# Side-chain swaps in a nanobody against an Empedobacter carrier domain-containing protein

The starting design is a nanobody modelled with all three CDRs and part of its framework against a largely acidic, loop-rich face of an Empedobacter carrier domain-containing protein.

Target sequence: MTLTDSIGKIITEIKYCYNPENKYGLQEFESFIKIDNDKLIQIPYFPTEEWNESETLKKFELARKVESKLIELILNLKIINYHFKYFENELDEMEKAIIELENGLYITEKNGPFGLTDVDLHSMHTIEFLKLKENIESEFEIKPLIIQ

Starting nanobody: QVQLQESGGGLVQPGGSLRLSCAASGFTVDRSIVGWFRQAPGKEREFVAASRPRYRTTNYADSVKGRFTISTDNAKNTVYLQMNSLNSGDTAVYYCAALVAEYDSSGNYVRRTYWGQGTQVTVSS

Co-folded model of the target and the binder:
Amino acid sequence: MTLTDSIGKIITEIKYCYNPENKYGLQEFESFIKIDNDKLIQIPYFPTEEWNESETLKKFELARKVESKLIELILNLKIINYHFKYFENELDEMEKAIIELENGLYITEKNGPFGLTDVDLHSMHTIEFLKLKENIESEFEIKPLIIQ
Amino acid sequence: QVQLQESGGGLVQPGGSLRLSCAASGFTVDRSIVGWFRQAPGKEREFVAASRPRYRTTNYADSVKGRFTISTDNAKNTVYLQMNSLNSGDTAVYYCAALVAEYDSSGNYVRRTYWGQGTQVTVSS
Repeated sequence: MTLTDSIGKIITEIKYCYNPENKYGLQEFESFIKIDNDKLIQIPYFPTEEWNESETLKKFELARKVESKLIELILNLKIINYHFKYFENELDEMEKAIIELENGLYITEKNGPFGLTDVDLHSMHTIEFLKLKENIESEFEIKPLIIQ
Repeated sequence: QVQLQESGGGLVQPGGSLRLSCAASGFTVDRSIVGWFRQAPGKEREFVAASRPRYRTTNYADSVKGRFTISTDNAKNTVYLQMNSLNSGDTAVYYCAALVAEYDSSGNYVRRTYWGQGTQVTVSS
């Protein structure tokens, strides 16, 4: 399944994989997102990423369900687009995509390398996202997967 | 295998300076996120400094801002922490850390944090 295949699909479930013994446990915190009550995706690093469904399902079954106000906001929303950060036209491989959802909601995994005690899903609305793009340093650019 | 080895810790007087080094192997420092953490006795490990060498960006804890400088040498694949104007509050074990992008056994792209074994810094009068 490619990223383009997920556009227009509805988020129906989210689970987390998180190891609490590692307070800086970024390598073990991952969001697993079920779409259309069927396929599984993760927040991608690459525009060309493809999800291996059998391995993603295995991780999803081991992940735990976490209730939060953020999860309630994103359930039943469609995926509209993916946004990727570039430095001098080269993909920033250390940053996950920002997922654009319907109703002007954007989500990402918090990605602070060494202030990481609060690694989780984060959201922003369109105005915050536009400020992020406007305030980015000139060598950086945020580009959509799907040009609309 | 990813390995991080700290060196340069020791005893220093208040107001003194010290430079820590972290030799890295198994990944390229330039394409990673690298940093320093510290842990004083009876306290939780805390963030000190981080760098994204490729993008030449740095971030510091407020308690060390203006006194400490993180830097890298890509030719030596080494991370440094220059510590100036040291005080007793800086006494801790200092850990080098790296966030490395890699594929897991499932073929998924993940970021994983690796830690050094630590080096002791003691600031005493």

Numbering is sequential along each chain, not an antibody scheme. Binder R31, R52 and R54 form salt bridges with the target loop carrying E90, D92 and E95. Binder I33 and L99 cover target M94 and F114, while CDR3 reaches target Y45, F46 and a nearby helix.

Every structure and outcome here comes from computation, not from an assay. Each variant makes its swaps in the template, the best design so far, and is compared with it.

## R111K

Would trading the template for the R111K variant improve predicted binding? Yes, an improvement, and it becomes the template. In CDR3, lysine keeps arginine's contacts with target Y45 and M94 and adds a hydrogen bond to the M94 backbone. Its smaller charged tip may fit more easily here.

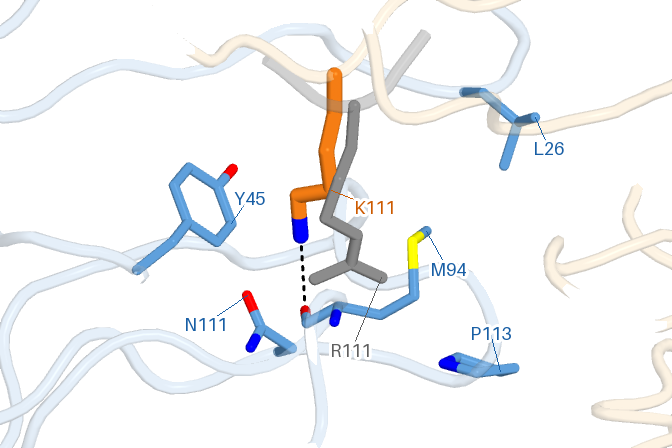
R111K near target Y45 and M94, with the old side chain gray, the new one orange and target residues blue. Each close-up shows one of several predicted models, with close polar atoms joined by dashes; the text follows the consensus of the predictions, so the two can differ.

## K111P

What is the expected binding outcome of K111P? Probably unchanged binding, so lysine stays. Proline still touches target Y45 but gives up M94, hydrogen bond included. That bond therefore seems dispensable, and lysine's earlier gain may owe more to removing arginine's bulky tip.

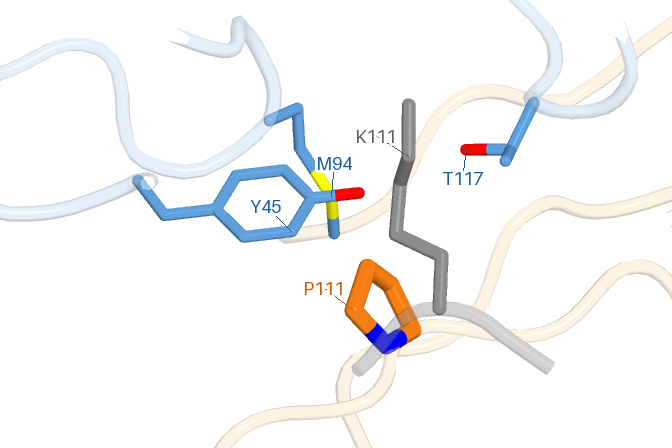
K111P with target Y45, M94 and T117.

## Y55I

Is modelled binding tighter or looser after Y55I? Tighter, and the swap is carried forward. In CDR2, tyrosine lies against target F87, F140 and D92, hydrogen-bonding to the last. Isoleucine keeps only the phenylalanines, and binder R56 gains a salt bridge to target E88. A compact hydrophobic group may suit this aromatic patch better.

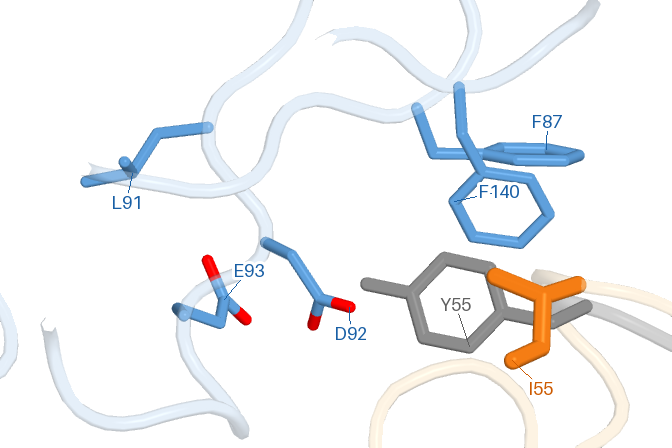
Y55I with target F87, D92 and F140.

## V34P and L99K

Should we worry about V34P with L99K? No, the pair is predicted to leave binding about where it was, and the template stays. Proline in CDR1 loses valine's faint contact with target F114. Lysine in CDR3 leaves target M94 and F114 for a salt bridge with E28 and contact with L116, possibly offsetting the loss.

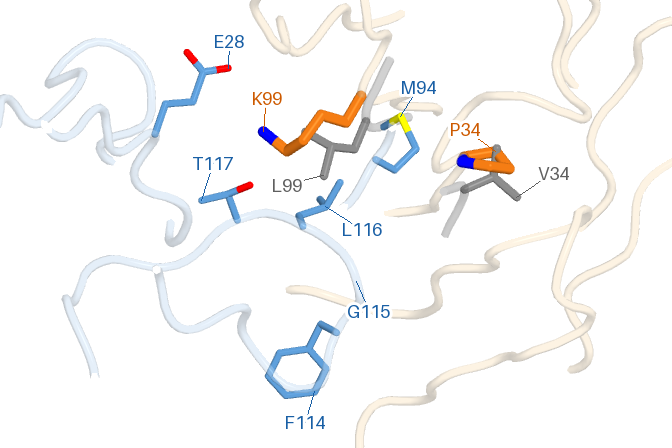
V34P and L99K with target E28, M94, F114 and L116.

## I55L

Is the I55L variant predicted to bind more strongly than the template? No, about equally, so isoleucine stays. Leucine meets the same target rings, F87 and F140, suggesting that the patch accepts either branching pattern. A new salt bridge from binder R54 to target E93 brings no evident net gain.

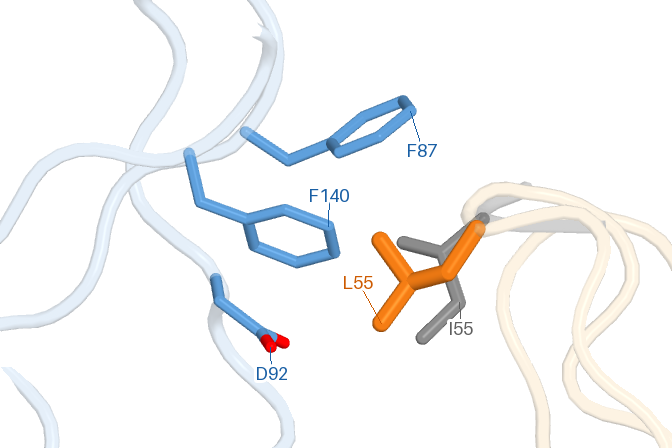
I55L with target F87, D92 and F140.

## V34Y

Would moving to V34Y improve predicted binding? No, it is a lateral change and is not kept. Despite its size, tyrosine only grazes target F114, as valine does. Contacts appear elsewhere, including binder F37 with target L26, but position 34 itself seems peripheral.

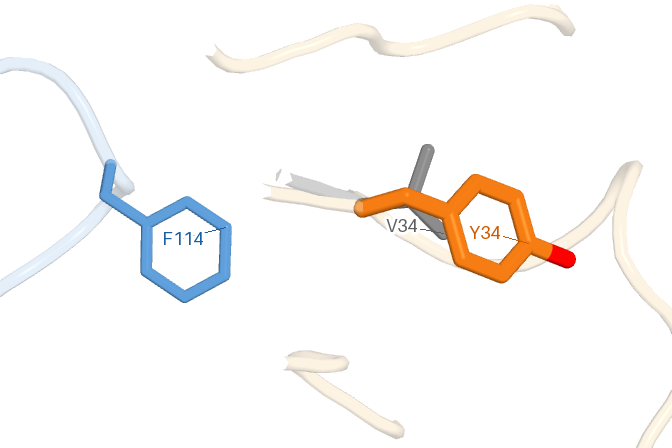
V34Y with target F114.

## I55L and S106T

What do we expect from I55L with S106T? Probably unchanged binding, and neither is adopted. Leucine again rests against target F87 and F140. Threonine in CDR3 keeps serine's contact with E55 on the target helix and adds a backbone hydrogen bond to target N52. Either small hydroxyl residue seems acceptable.

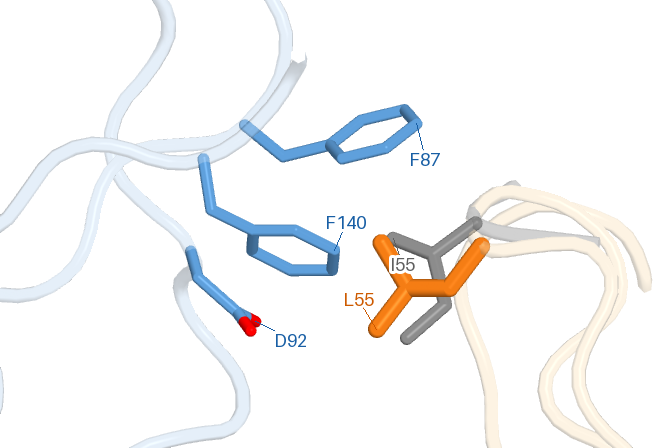
The I55L swap with target F87, D92 and F140.

## R112G

Does R112G tighten or loosen predicted binding? It loosens it, so arginine stays. Neither residue makes lasting contact with the target, and the contacts do not explain the result. Glycine might make CDR3 too flexible, or the lost charge might matter near an acidic surface.

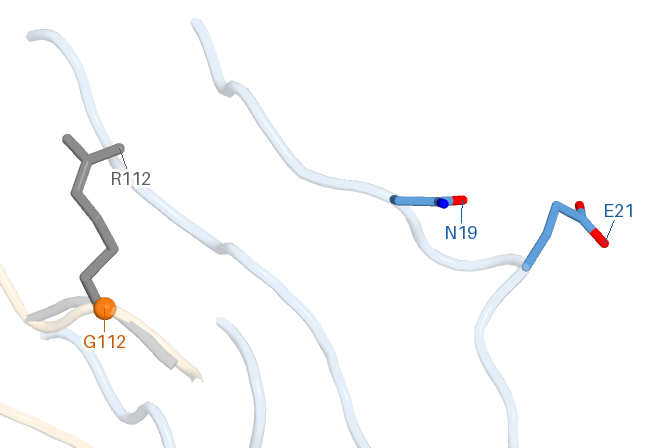
R112G with target N19 and E21.

## R56G

Is R56G cause for concern? No, predicted binding is about the same, and the template stands. Glycine removes the CDR2 salt bridge to target E88, while binder R54 picks up one with target E93. The E88 bridge looks replaceable, so it is unlikely to account for the Y55I gain alone.

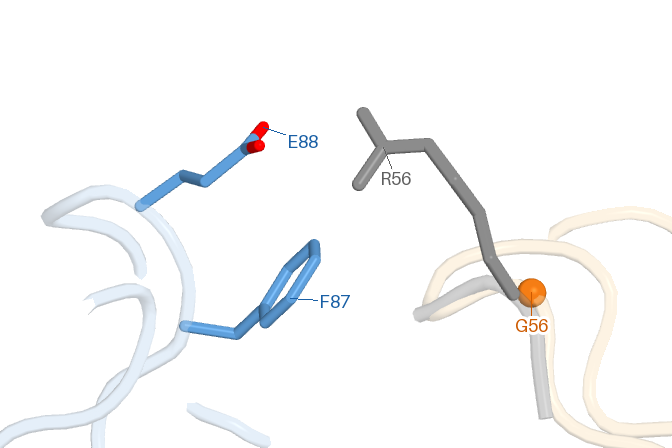
R56G with target F87 and E88.

## V110P

Is V110P expected to bind more strongly than the template? No, more weakly, and it is dropped. Valine only brushes target E30 and Y45, and proline loses even that. So small a loss explains little; proline may instead constrain the CDR3 backbone between binder Y109 and K111, both of which touch target Y45.

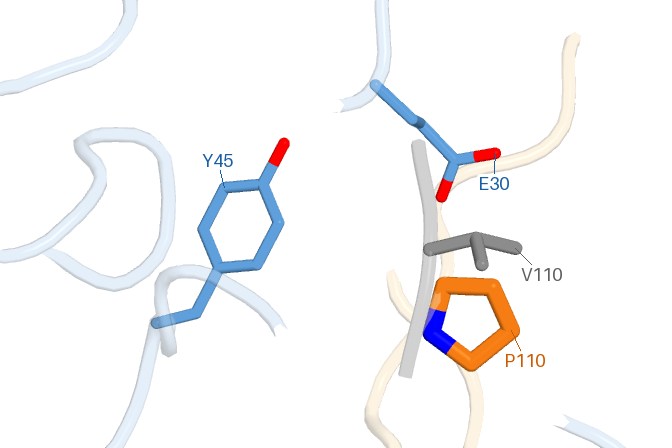
V110P with target E30 and Y45.

## R52Q

Would adopting R52Q improve predicted binding? No, it is a setback, and arginine stays. Glutamine in CDR2 still lies against target M94, but the salt bridge to target D92 becomes a neutral hydrogen bond. With both partners retained, the likely missing ingredient is positive charge.

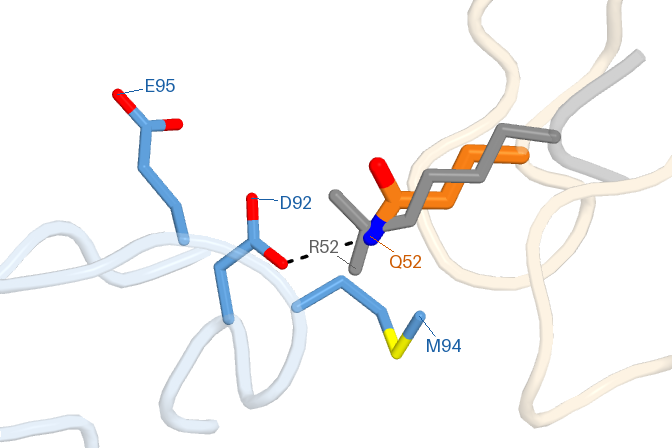
R52Q with target D92, M94 and E95.

## D30Y and Y109F

What is the expected outcome of D30Y with Y109F? Probably improved binding, and both enter the template. Position 30 in CDR1 stays clear of the target either way, though losing a negative charge may help near an acidic face. In CDR3, phenylalanine keeps tyrosine's contacts with target Y45 and F46 and adds E93. Binder R54 also gains hydrogen bonds to the target backbone at F87 and E90. Neither swap is tested alone, so the credit cannot be divided.

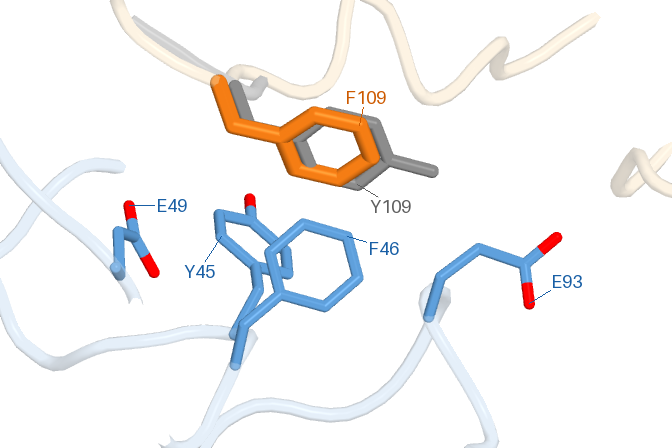
The Y109F swap with target Y45, F46, E49 and E93.

## F109I

Tighter or looser in the model after F109I? Looser, so phenylalanine stays. Isoleucine touches the same target residues, Y45, F46 and E93, but other contacts go, including the salt bridge from binder D104 to target K59. A broad, flat ring may seat CDR3 better than a branched chain does.

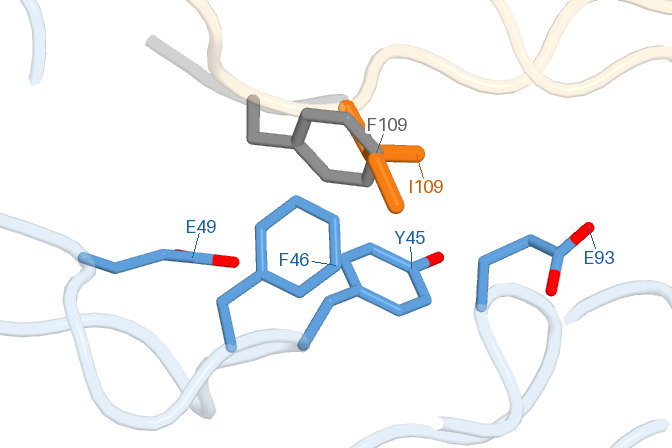
F109I with target Y45, F46, E49 and E93.

## L99V and F109D

Should L99V with F109D worry us? Yes, binding is predicted to worsen, and neither is kept. Position 99 shifts from target M94 to F114. Aspartate at 109 retains only target F46 and puts a negative charge near target E49, while binder K111 loses its hydrogen bond to target M94. Repulsion and the missing ring are plausible causes, but L99V may contribute.

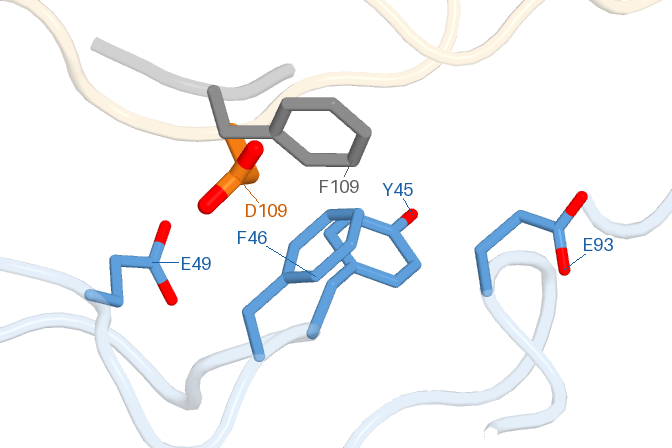
The F109D swap with target Y45, F46, E49 and E93.

## R52F and R56S

Is the variant with R52F and R56S a stronger predicted binder? No, far weaker, and it is discarded. The template's arginines pair with target D92 and E88, but the variant has no reliable placement, so its contacts cannot be read. The earlier single swaps point toward position 52, though these particular replacements are not separated.

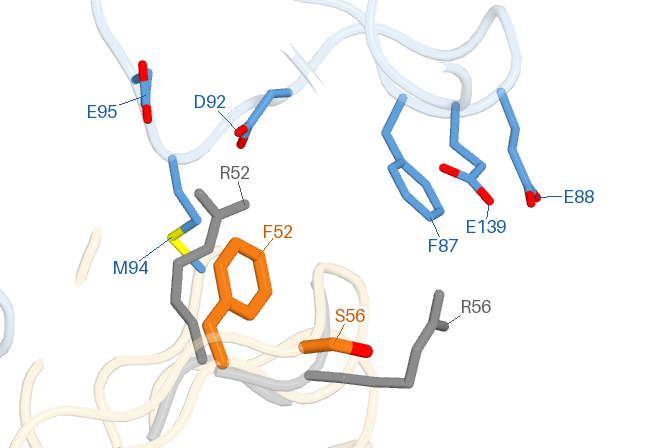
R52F and R56S with target E88, D92, M94 and E95.

## R52N and L99G

Would switching to R52N with L99G improve predicted binding? No, it is a large setback, and the template stays. Asparagine loses the salt bridge and only skims target D92 and M94. Glycine trades leucine's contact with target M94 for glancing ones, and binder R54 loses its hydrogen bonds to target F87 and E90. Shortening both side chains probably leaves this loop poorly supported.

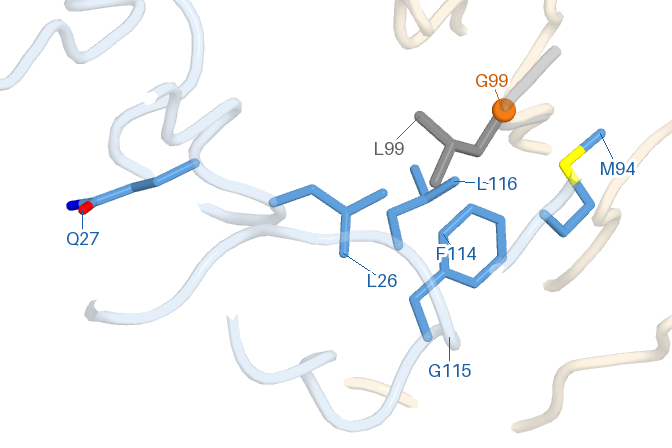
The L99G swap with target M94, F114 and L116.

## R31I

What is the expected binding outcome of R31I? Probably diminished binding, so arginine stays. This CDR1 residue forms salt bridges with target E90 and E93, whereas isoleucine manages only a light touch on target M94. Binder R54 also loses its bridge to target E93. A hydrophobic group seems a poor partner for these acids.

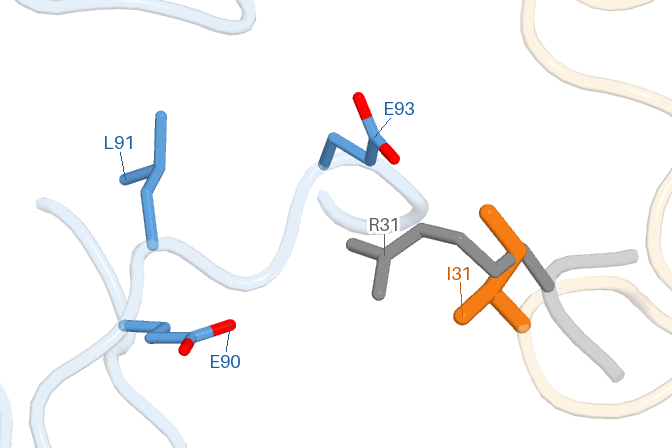
R31I with target E90, L91 and E93.

## R54K

Is predicted binding tighter or looser after R54K? Looser, and the swap is not kept. Lysine in CDR2 preserves the salt bridges to target E90 and E93 and the hydrogen bond to the L91 backbone. It loses arginine's close fit against F87 and E90 and the bonds to their backbones. Charge alone seems insufficient, probably because arginine's broad tip can reach several acceptors at once.

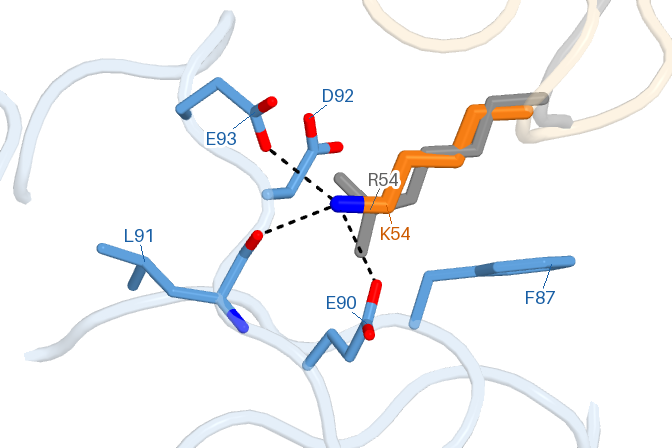
R54K with target F87, E90, L91 and E93.

## The best design and what the target wants

The best design carries D30Y, Y55I, Y109F and R111K. It is predicted to bind far better than the start, with moderate confidence in the modelled interface.

Final nanobody: QVQLQESGGGLVQPGGSLRLSCAASGFTVYRSIVGWFRQAPGKEREFVAASRPRIRTTNYADSVKGRFTISTDNAKNTVYLQMNSLNSGDTAVYYCAALVAEYDSSGNFVKRTYWGQGTQVTVSS

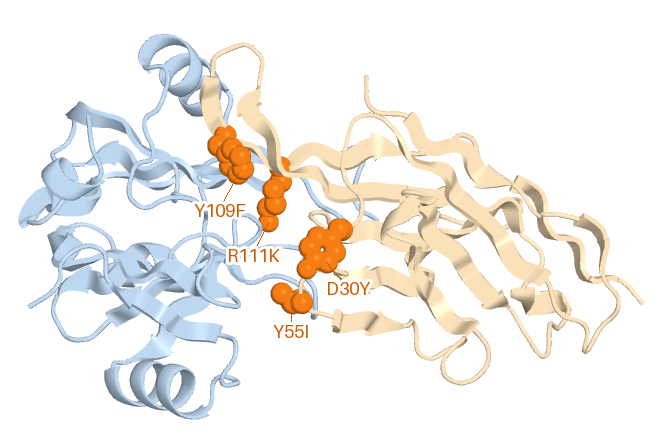
The final complex, with the target pale blue, the binder pale orange and side chains that differ from the start as orange spheres.

The predictions favor arginine at binder positions 31, 52 and 54, facing the target's acidic loop at E90, D92 and E93. They favor isoleucine or leucine at binder 55 against target F87 and F140, and an aromatic ring at 109 against target Y45 and F46, with phenylalanine best supported alongside Y30. At binder 111, lysine does better than arginine, and proline about matches lysine. Binder L99 covers target M94, though its contribution is never isolated. Binder positions 34, 56 and 106 appear more forgiving.

The predictions argue against neutralizing R31 or R52, substituting lysine for R54, or giving up the ring at 109, and an acid there risks repulsion from target E49. They also disfavor proline at binder 110 and glycine at 112, positions that seem to matter despite little direct contact with the target.